# Side-chain substitutions in a nanobody designed against a DUF86 domain-containing protein

A helical surface that mixes hydrophobic and charged side chains poses a chemical problem: a binder must cover the nonpolar parts without stripping water from polar groups that it cannot pair. Such a site, on a DUF86 domain-containing protein from Methanomicrobiales, was the target of the nanobody (VHH) described here. All structures and all effects on binding were computed, and none was measured.

Target sequence: MSEKRDLRIFLTDILNATDKIIRYNQEKDSSQNVSTDKDLEAIIYNLLVLGEATRSIPEDFREEHPEIPWKRMVGMRDKLIHQYWGMQQVTIWNTITRDIPDLREKIRKIIDNYSDRE

Starting nanobody: QVQLVESGGGLVQPGGSLRLSCAASGFTFSEQAMNWYRQVPGQGLEWVTSIADNGRIYYADSVKGRFTVSRDNPKSTVSLQMNSLKPEDTGVYYCMAVNSLFGPEEHWGQGTQVTVSS

A model of the two together, with the target as the first chain:
Amino acid sequence: MSEKRDLRIFLTDILNATDKIIRYNQEKDSSQNVSTDKDLEAIIYNLLVLGEATRSIPEDFREEHPEIPWKRMVGMRDKLIHQYWGMQQVTIWNTITRDIPDLREKIRKIIDNYSDRE
Amino acid sequence: QVQLVESGGGLVQPGGSLRLSCAASGFTFSEQAMNWYRQVPGQGLEWVTSIADNGRIYYADSVKGRFTVSRDNPKSTVSLQMNSLKPEDTGVYYCMAVNSLFGPEEHWGQGTQVTVSS
């Protein structure tokens, strides 16, 4: 029971981080990749939150859901912390416009199925 | 099976021009951000320019106005037109492909030597 509750908390943290990233990106003109330093910092923070929550997802659960790029999500945290100077706005832009919306939908479905099991 | 092969390097006098090319294979080129980096003697790797899959372009301040990046998606190539070359532009130029933070690891070419000397 507590392992399932803990798992749901981490999945919800991932979902909430994706929601925030999408919202922060939508609050700016699409002619800009990432609008301001504050918006970029908020997006990066939520990418880090997402990566940290992912580290807490059990390996057997990750194996049940190969559609989620678990390994890359965990590895992203290290890239953001240690290699930010090599990260370009283009790479972050592609992540927030392509990967994040897709991840959000997949995580939402997983959470919905988990709630149905209760 | 991802391959990036740079070409077009050589010896040129100050003020001259060179056009570098990078041929890509083993991935869906149209979905990748493409980058040029250079390794300057006695220094680390320096970012030069990036071109997004949507065509948005970014340049380092040191090359802005002198270098022009372009991509040809049907031919799976990215090119770097280098004009008004200076001795400080001397280095090994690398092509690099990356999609996003969640995507596959970045891929690097083997590099092409550019030497600007009298």

Residues are numbered sequentially along each chain, without an antibody numbering scheme. In the starting model, the nanobody's CDR1 and CDR2 lay against target Q89, V90 and R98, while CDR3 reached from target R72 and M76 across to T95 and D99. Each variant carried one substitution in the running best, which was initially the starting nanobody.

## 1. N99T

For the N99T variant, binding was expected to be weaker than the running best's. N99, in CDR3, had made a backbone hydrogen bond with target N94, whereas the threonine variant could not be placed confidently on the target. Branching close to the backbone may have disfavored the loop's conformation, although the contacts could not establish this.

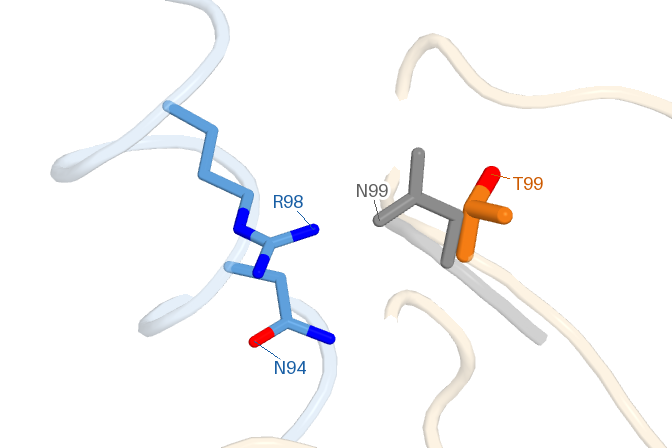
N99T is shown with the old side chain in gray, the new one in orange, and target N94 and R98 in blue. Each close-up shows one of several predicted models, with close polar atoms joined by dashes; some don't hold up in repeat predictions, and the text doesn't count them.

## 2. D53F

Against the running best, D53F was predicted to make the nanobody a better binder. In CDR2, D53 had formed a salt bridge with target R98; the phenylalanine instead packed against target N94 and R98. An aromatic face can cover an amide and the long arginine side chain, which plausibly outweighed an ion pair competing with water. D53F was carried forward.

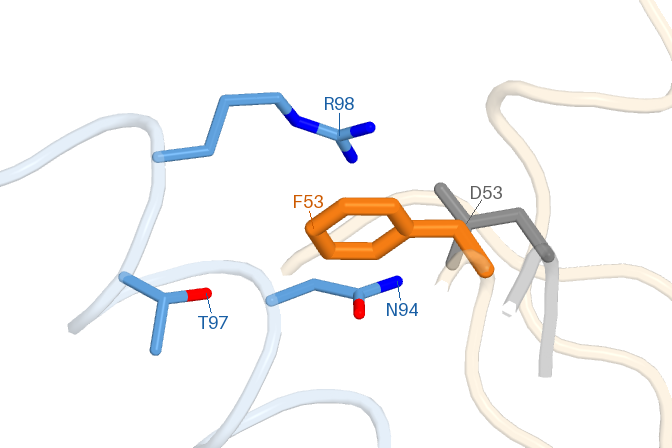
D53F is shown beside target N94, T97 and R98.

## 3. N35D

Binding was evaluated for N35D, which was predicted to hurt it severely. N35, at the end of CDR1, had only grazed target V90, and the aspartate variant yielded no reliable bound arrangement. The two side chains are similar in size, so the likely cost was a negative charge in a sheltered position near a nonpolar part of the target.

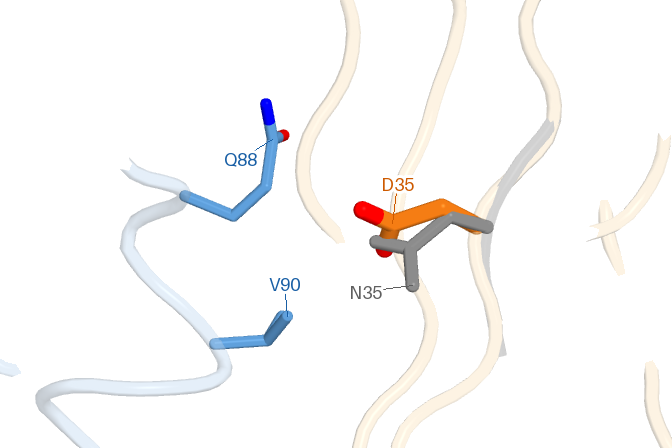
N35D, laid onto the earlier design's pose, is shown with target Q88 and V90.

## 4. L101W

The predicted outcome of L101W for engagement of the target was a large loss. L101, in CDR3, had nestled among target M76, L80, M87, T91, I92 and T95, with backbone hydrogen bonds to target K79 and T95. With tryptophan, the position of the nanobody became uncertain. The rigid indole was probably too large for this mainly hydrophobic pocket.

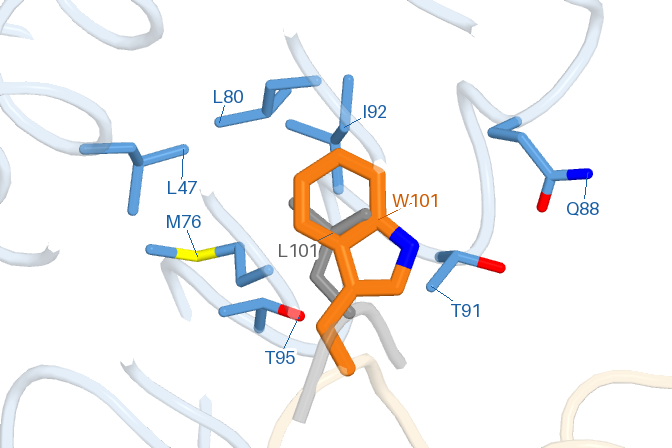
L101W is shown among target L47, M76, L80, Q88, T91, I92 and T95.

## 5. N54D

Benchmarked against the running best, the N54D variant ranked higher for predicted binding. In CDR2, the aspartate preserved the asparagine's hydrogen bond with target W93 and also packed against that residue. Elsewhere, nanobody Y37, W47 and M96 came into contact with target Y84, G86 and M87, respectively. A carboxylate is a strong hydrogen-bond acceptor, but the gain may also have reflected this wider settling of the interface. N54D was retained alongside D53F.

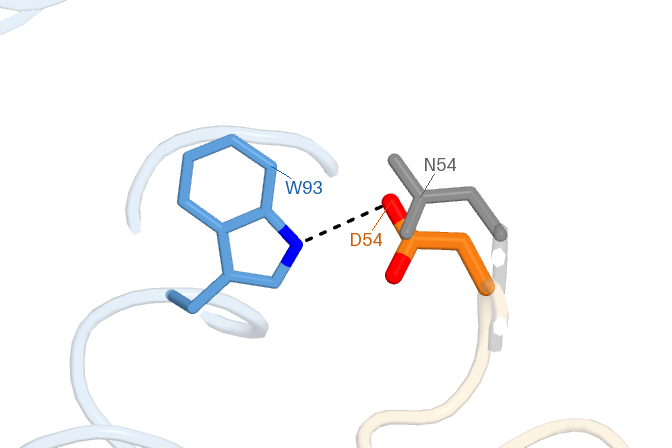
N54D is shown next to target W93.

## 6. N35G

For the N35G variant, binding was expected to be on par with the running best's. The marginal contact of N35 with target V90 gave way to an equally marginal one with target M87, and nanobody S50 gained a hydrogen bond to the backbone of target G86. The amide thus seemed dispensable, supporting the idea that aspartate had been penalized for its charge. N35 was kept.

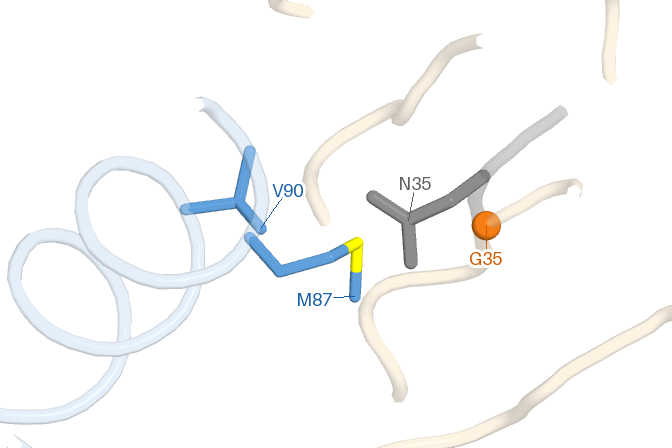
N35G is shown with target M87 and V90.

## 7. L101G

Against the running best, L101G was predicted to leave the nanobody a far poorer binder. Leucine had packed against target M76, L80, T91, I92 and T95; without its side chain, no dependable pose emerged. Glycine presumably emptied the pocket and loosened CDR3. Taken with the tryptophan result, this suggested that the pocket needed filling but had limited room.

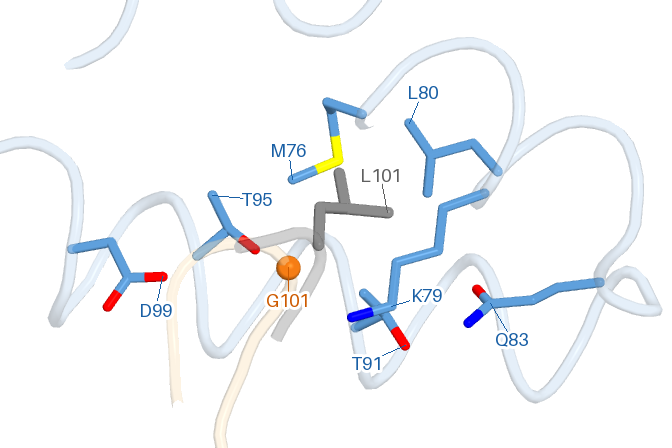
L101G is shown with target M76, K79, L80, Q83, T91, T95 and D99.

## 8. G103Y

Binding was evaluated for G103Y, which helped it in the prediction. G103, in CDR3, had made a backbone hydrogen bond with target K79, whereas tyrosine packed against target R72. Nanobody F102 also gained packing on R72, nanobody E105 formed a salt bridge with it, and nanobody F53 gained a backbone hydrogen bond with target N94. In exchange, F102 lost contact with target T95 and I100, and nanobody Y37 with target Y84.

Surrounding the arginine with aromatic rings and a counter-charge apparently more than repaid these losses. G103Y joined the running best.

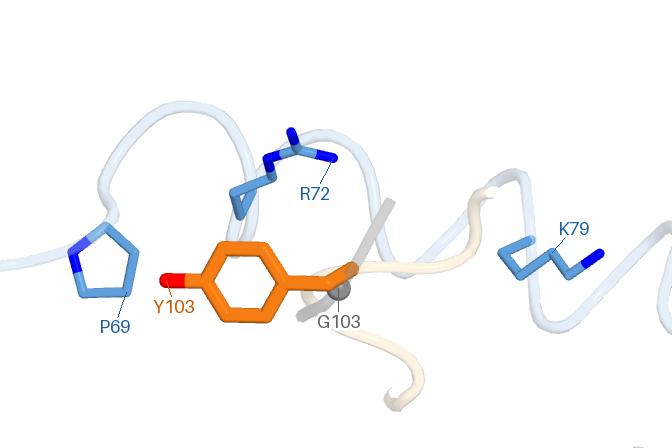
G103Y is shown with target P69, R72 and K79.

## 9. A52L

The predicted outcome of A52L for engagement of the target was a loss. Both side chains at this CDR2 position packed against target W93, but with leucine, nanobody D54 lost its hydrogen bond and packing there. Nanobody A33 shifted from target V90 to N94, while nanobody N35 and F53 picked up target V90 and T97, respectively. The extra bulk seemed to displace a useful neighbor, for which the new contacts did not compensate.

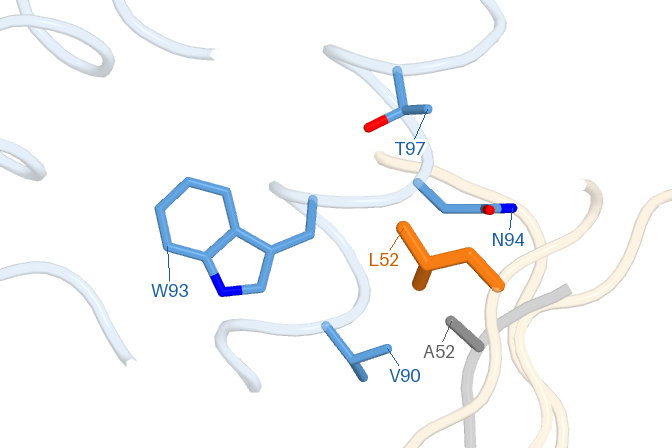
A52L is shown near target V90, W93, N94 and T97.

## 10. E31R

Benchmarked against the running best, the E31R variant ranked about equally for predicted binding. E31, in CDR1, had hydrogen-bonded to target R98 through the backbone. Arginine kept that bond, added another backbone bond with target N94 and packed against R98, but brought like charges close together. Either these effects offset each other or the side chain mattered little. The substitution was not adopted.

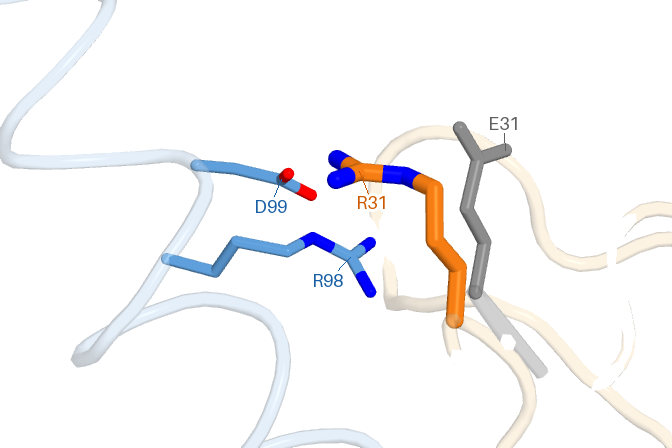
E31R is shown with target R98 and D99.

## 11. A33S

For the A33S variant, binding was expected to roughly match the running best's. Serine rested on target V90 as alanine had at this CDR1 position, and the backbone hydrogen bond between nanobody F53 and target N94 disappeared. The hydroxyl found no partner on the target, but was apparently small enough to be tolerated. Alanine remained in place.

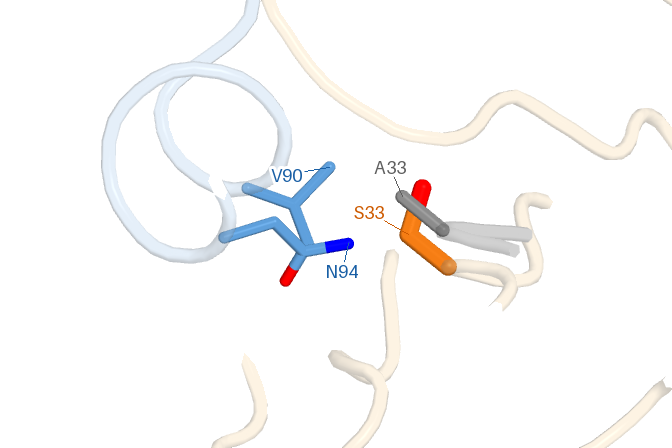
A33S is shown beside target V90 and N94.

## 12. A33R

Against the running best, A33R was predicted to yield a much poorer binder. Arginine retained the packing on target V90, hydrogen-bonded to its backbone and reached target W93. The bond between nanobody F53 and target N94 was lost, but serine had lost it too without evident cost. A likelier explanation was the crowding of a long, charged side chain into a close-fitting spot, despite the added contacts.

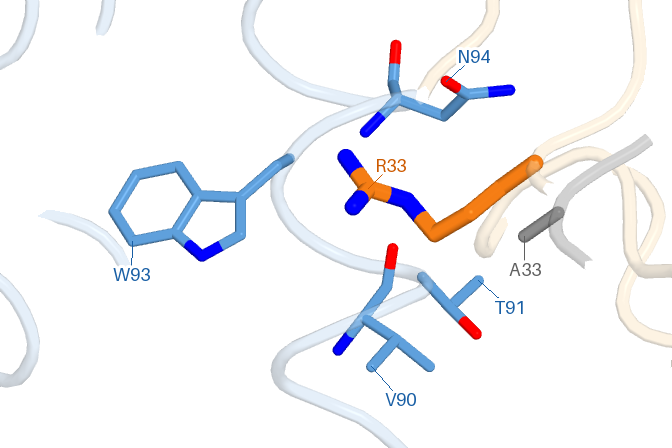
A33R is shown with target V90, T91, W93 and N94.

## 13. F53Y

Binding was evaluated for F53Y, which was predicted neither to help nor to hurt appreciably. Tyrosine preserved the packing on target N94 and R98 and the backbone hydrogen bond with N94, and added a hydrogen bond to target T97. That bond may simply have replaced one to water, leaving the shared aromatic ring as the useful feature. Phenylalanine was kept.

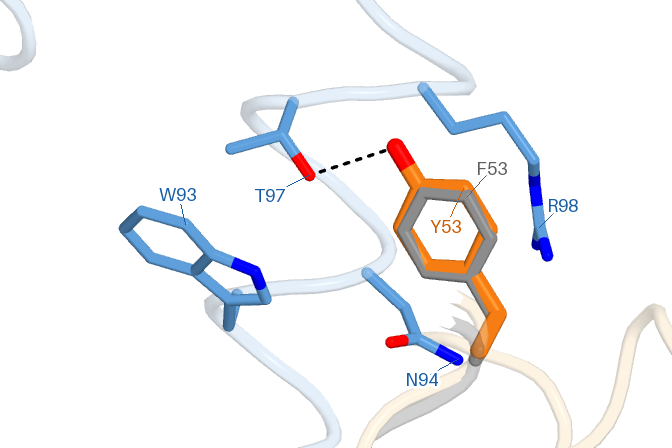
F53Y is shown with target W93, N94, T97 and R98.

## 14. A33G

The predicted outcome of A33G for engagement of the target was an improvement. Alanine had packed against target V90, whereas glycine only brushed target V90 and N94, so direct contacts did not account for the gain. Removing the methyl group may have eased the approach to the helix or relaxed CDR1, consistent with tolerance of serine and the heavy penalty for arginine. A33G was carried forward with D53F+N54D+G103Y.

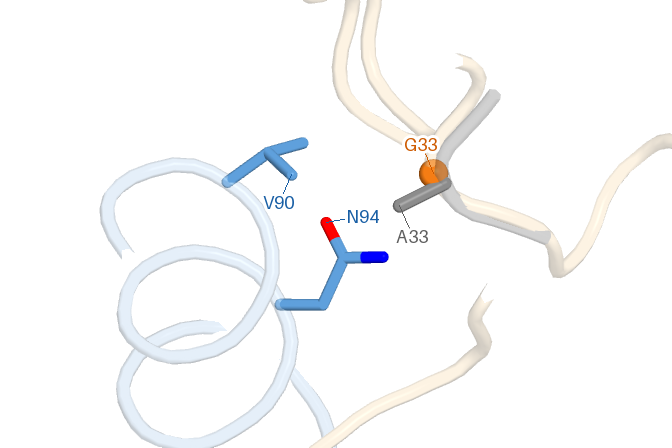
A33G is shown beside target V90 and N94.

## 15. Y103W

Benchmarked against the running best, the Y103W variant ranked about level for predicted binding. Tryptophan lay against target R72, as tyrosine had, and extended to target P69. Either ring presumably offered enough flat surface for the arginine, with little to be gained from further reach. Tyrosine was retained.

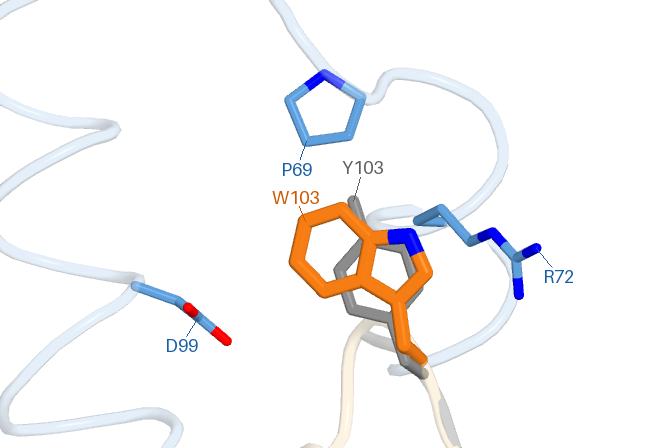
Y103W is shown with target P69, R72 and D99.

## 16. E31D

For the E31D variant, binding was expected to be comparable to the running best's. The shorter acid maintained the backbone hydrogen bond with target R98. Since neither shortening the side chain nor reversing its charge had made a clear difference, this position appeared to act mainly through the backbone. E31 stayed.

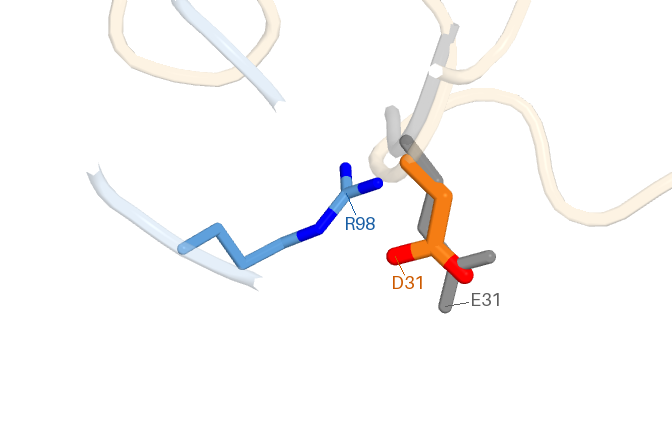
E31D is shown next to target R98.

## 17. L101F

Against the running best, L101F was predicted to leave the nanobody a poorer binder. Phenylalanine kept the leucine's contacts and added target K79 and Q88, while nanobody W47 and P104 gained packing on target M87 and R72, respectively. However, nanobody F102 no longer packed on R72, and hydrogen bonds from nanobody F53 to target N94 and from nanobody N99 to target R98 were lost. The ring seemed to enter the pocket only by shifting the surrounding interface, a milder form of the size problem inferred for tryptophan.

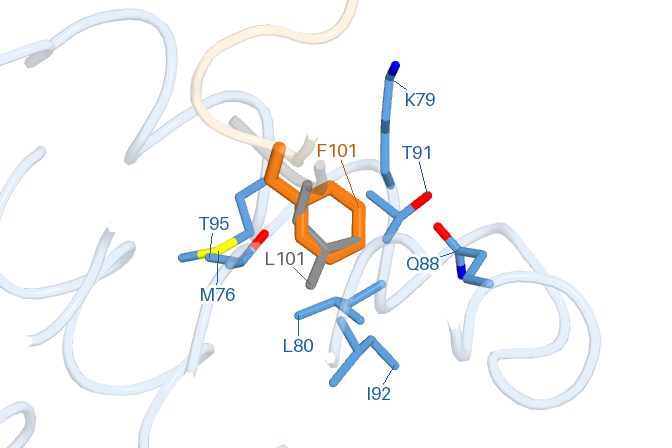
L101F is shown among target M76, K79, L80, Q88, T91, I92 and T95.

## 18. R56K

Binding was evaluated for R56K, which left it essentially unchanged in the prediction. At this CDR2 position, lysine packed against target W93 just as arginine had. Both offer an aliphatic stem and a positive charge to an indole ring, which probably made them interchangeable. Arginine was kept.

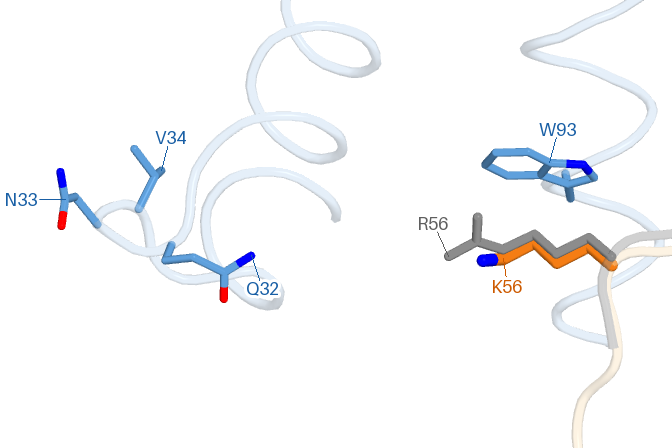
R56K is shown with target Q32, N33, V34 and W93.

## 19. Y103L

The predicted outcome of Y103L for engagement of the target was a loss. Leucine still touched target R72, but the salt bridge between that arginine and nanobody E105 was gone. Given that tyrosine and tryptophan had performed alike, hydrophobicity alone seemed insufficient. An aromatic face, capable of cation–π interaction, may have held the arginine in position for the glutamate.

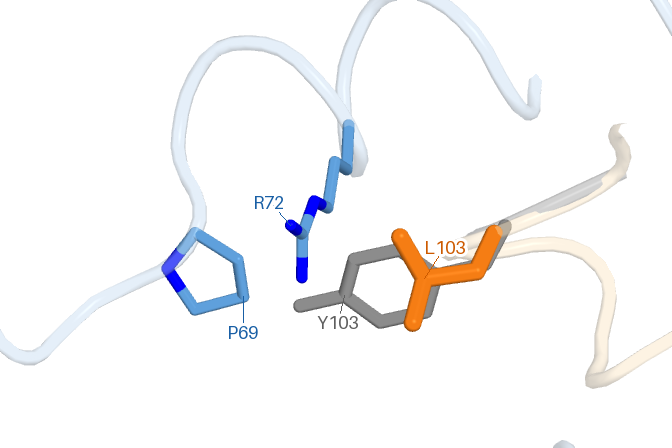
Y103L is shown with target P69 and R72.

## The final design and the preferences of the site

The best design overall was A33G+D53F+N54D+G103Y. It was predicted to bind far better than the starting nanobody, and its interface was modelled with confidence.

Final nanobody: QVQLVESGGGLVQPGGSLRLSCAASGFTFSEQGMNWYRQVPGQGLEWVTSIAFDGRIYYADSVKGRFTVSRDNPKSTVSLQMNSLKPEDTGVYYCMAVNSLFYPEEHWGQGTQVTVSS

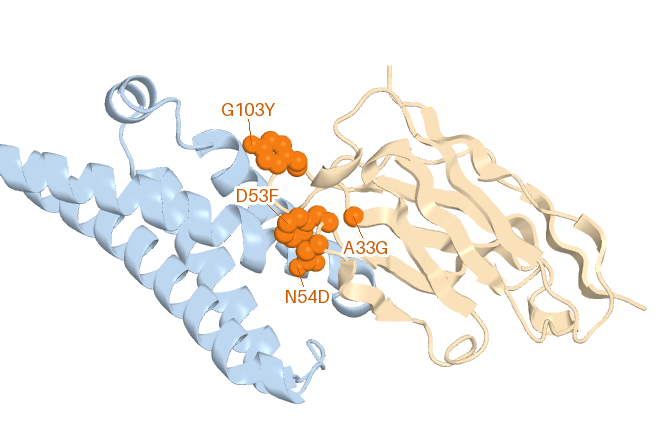
The whole final complex is shown with the target in pale blue, the nanobody in pale orange, and the side chains that differ from the start as orange spheres.

In CDR3, the predictions favored a medium-sized aliphatic side chain at position 101, where leucine filled the pocket formed by target M76, L80, T91, I92 and T95. They also favored asparagine over threonine at 99, and tyrosine or tryptophan at 103, covering target R72 alongside the salt bridge from nanobody E105. Nanobody F102 packed broadly against target P69, R72, M73, M76, D99 and L103, although it was never varied.

In CDR2, the predictions favored phenylalanine or tyrosine at 53 against target N94 and R98, and aspartate at 54 against target W93, with a small residue at 52 and either arginine or lysine at 56. In CDR1, glycine was preferred at 33, facing target V90, while position 31 accepted either charge.

The changes that the predictions disfavored were emptying or overfilling the pocket at nanobody position 101, adding substantial bulk at 33 or 52, placing a negative charge at 35, and exchanging the ring at 103 for leucine. Overall, they favored aromatic faces against the target's arginines and a close fit elsewhere, and additional contacts alone were no guarantee of stronger predicted binding.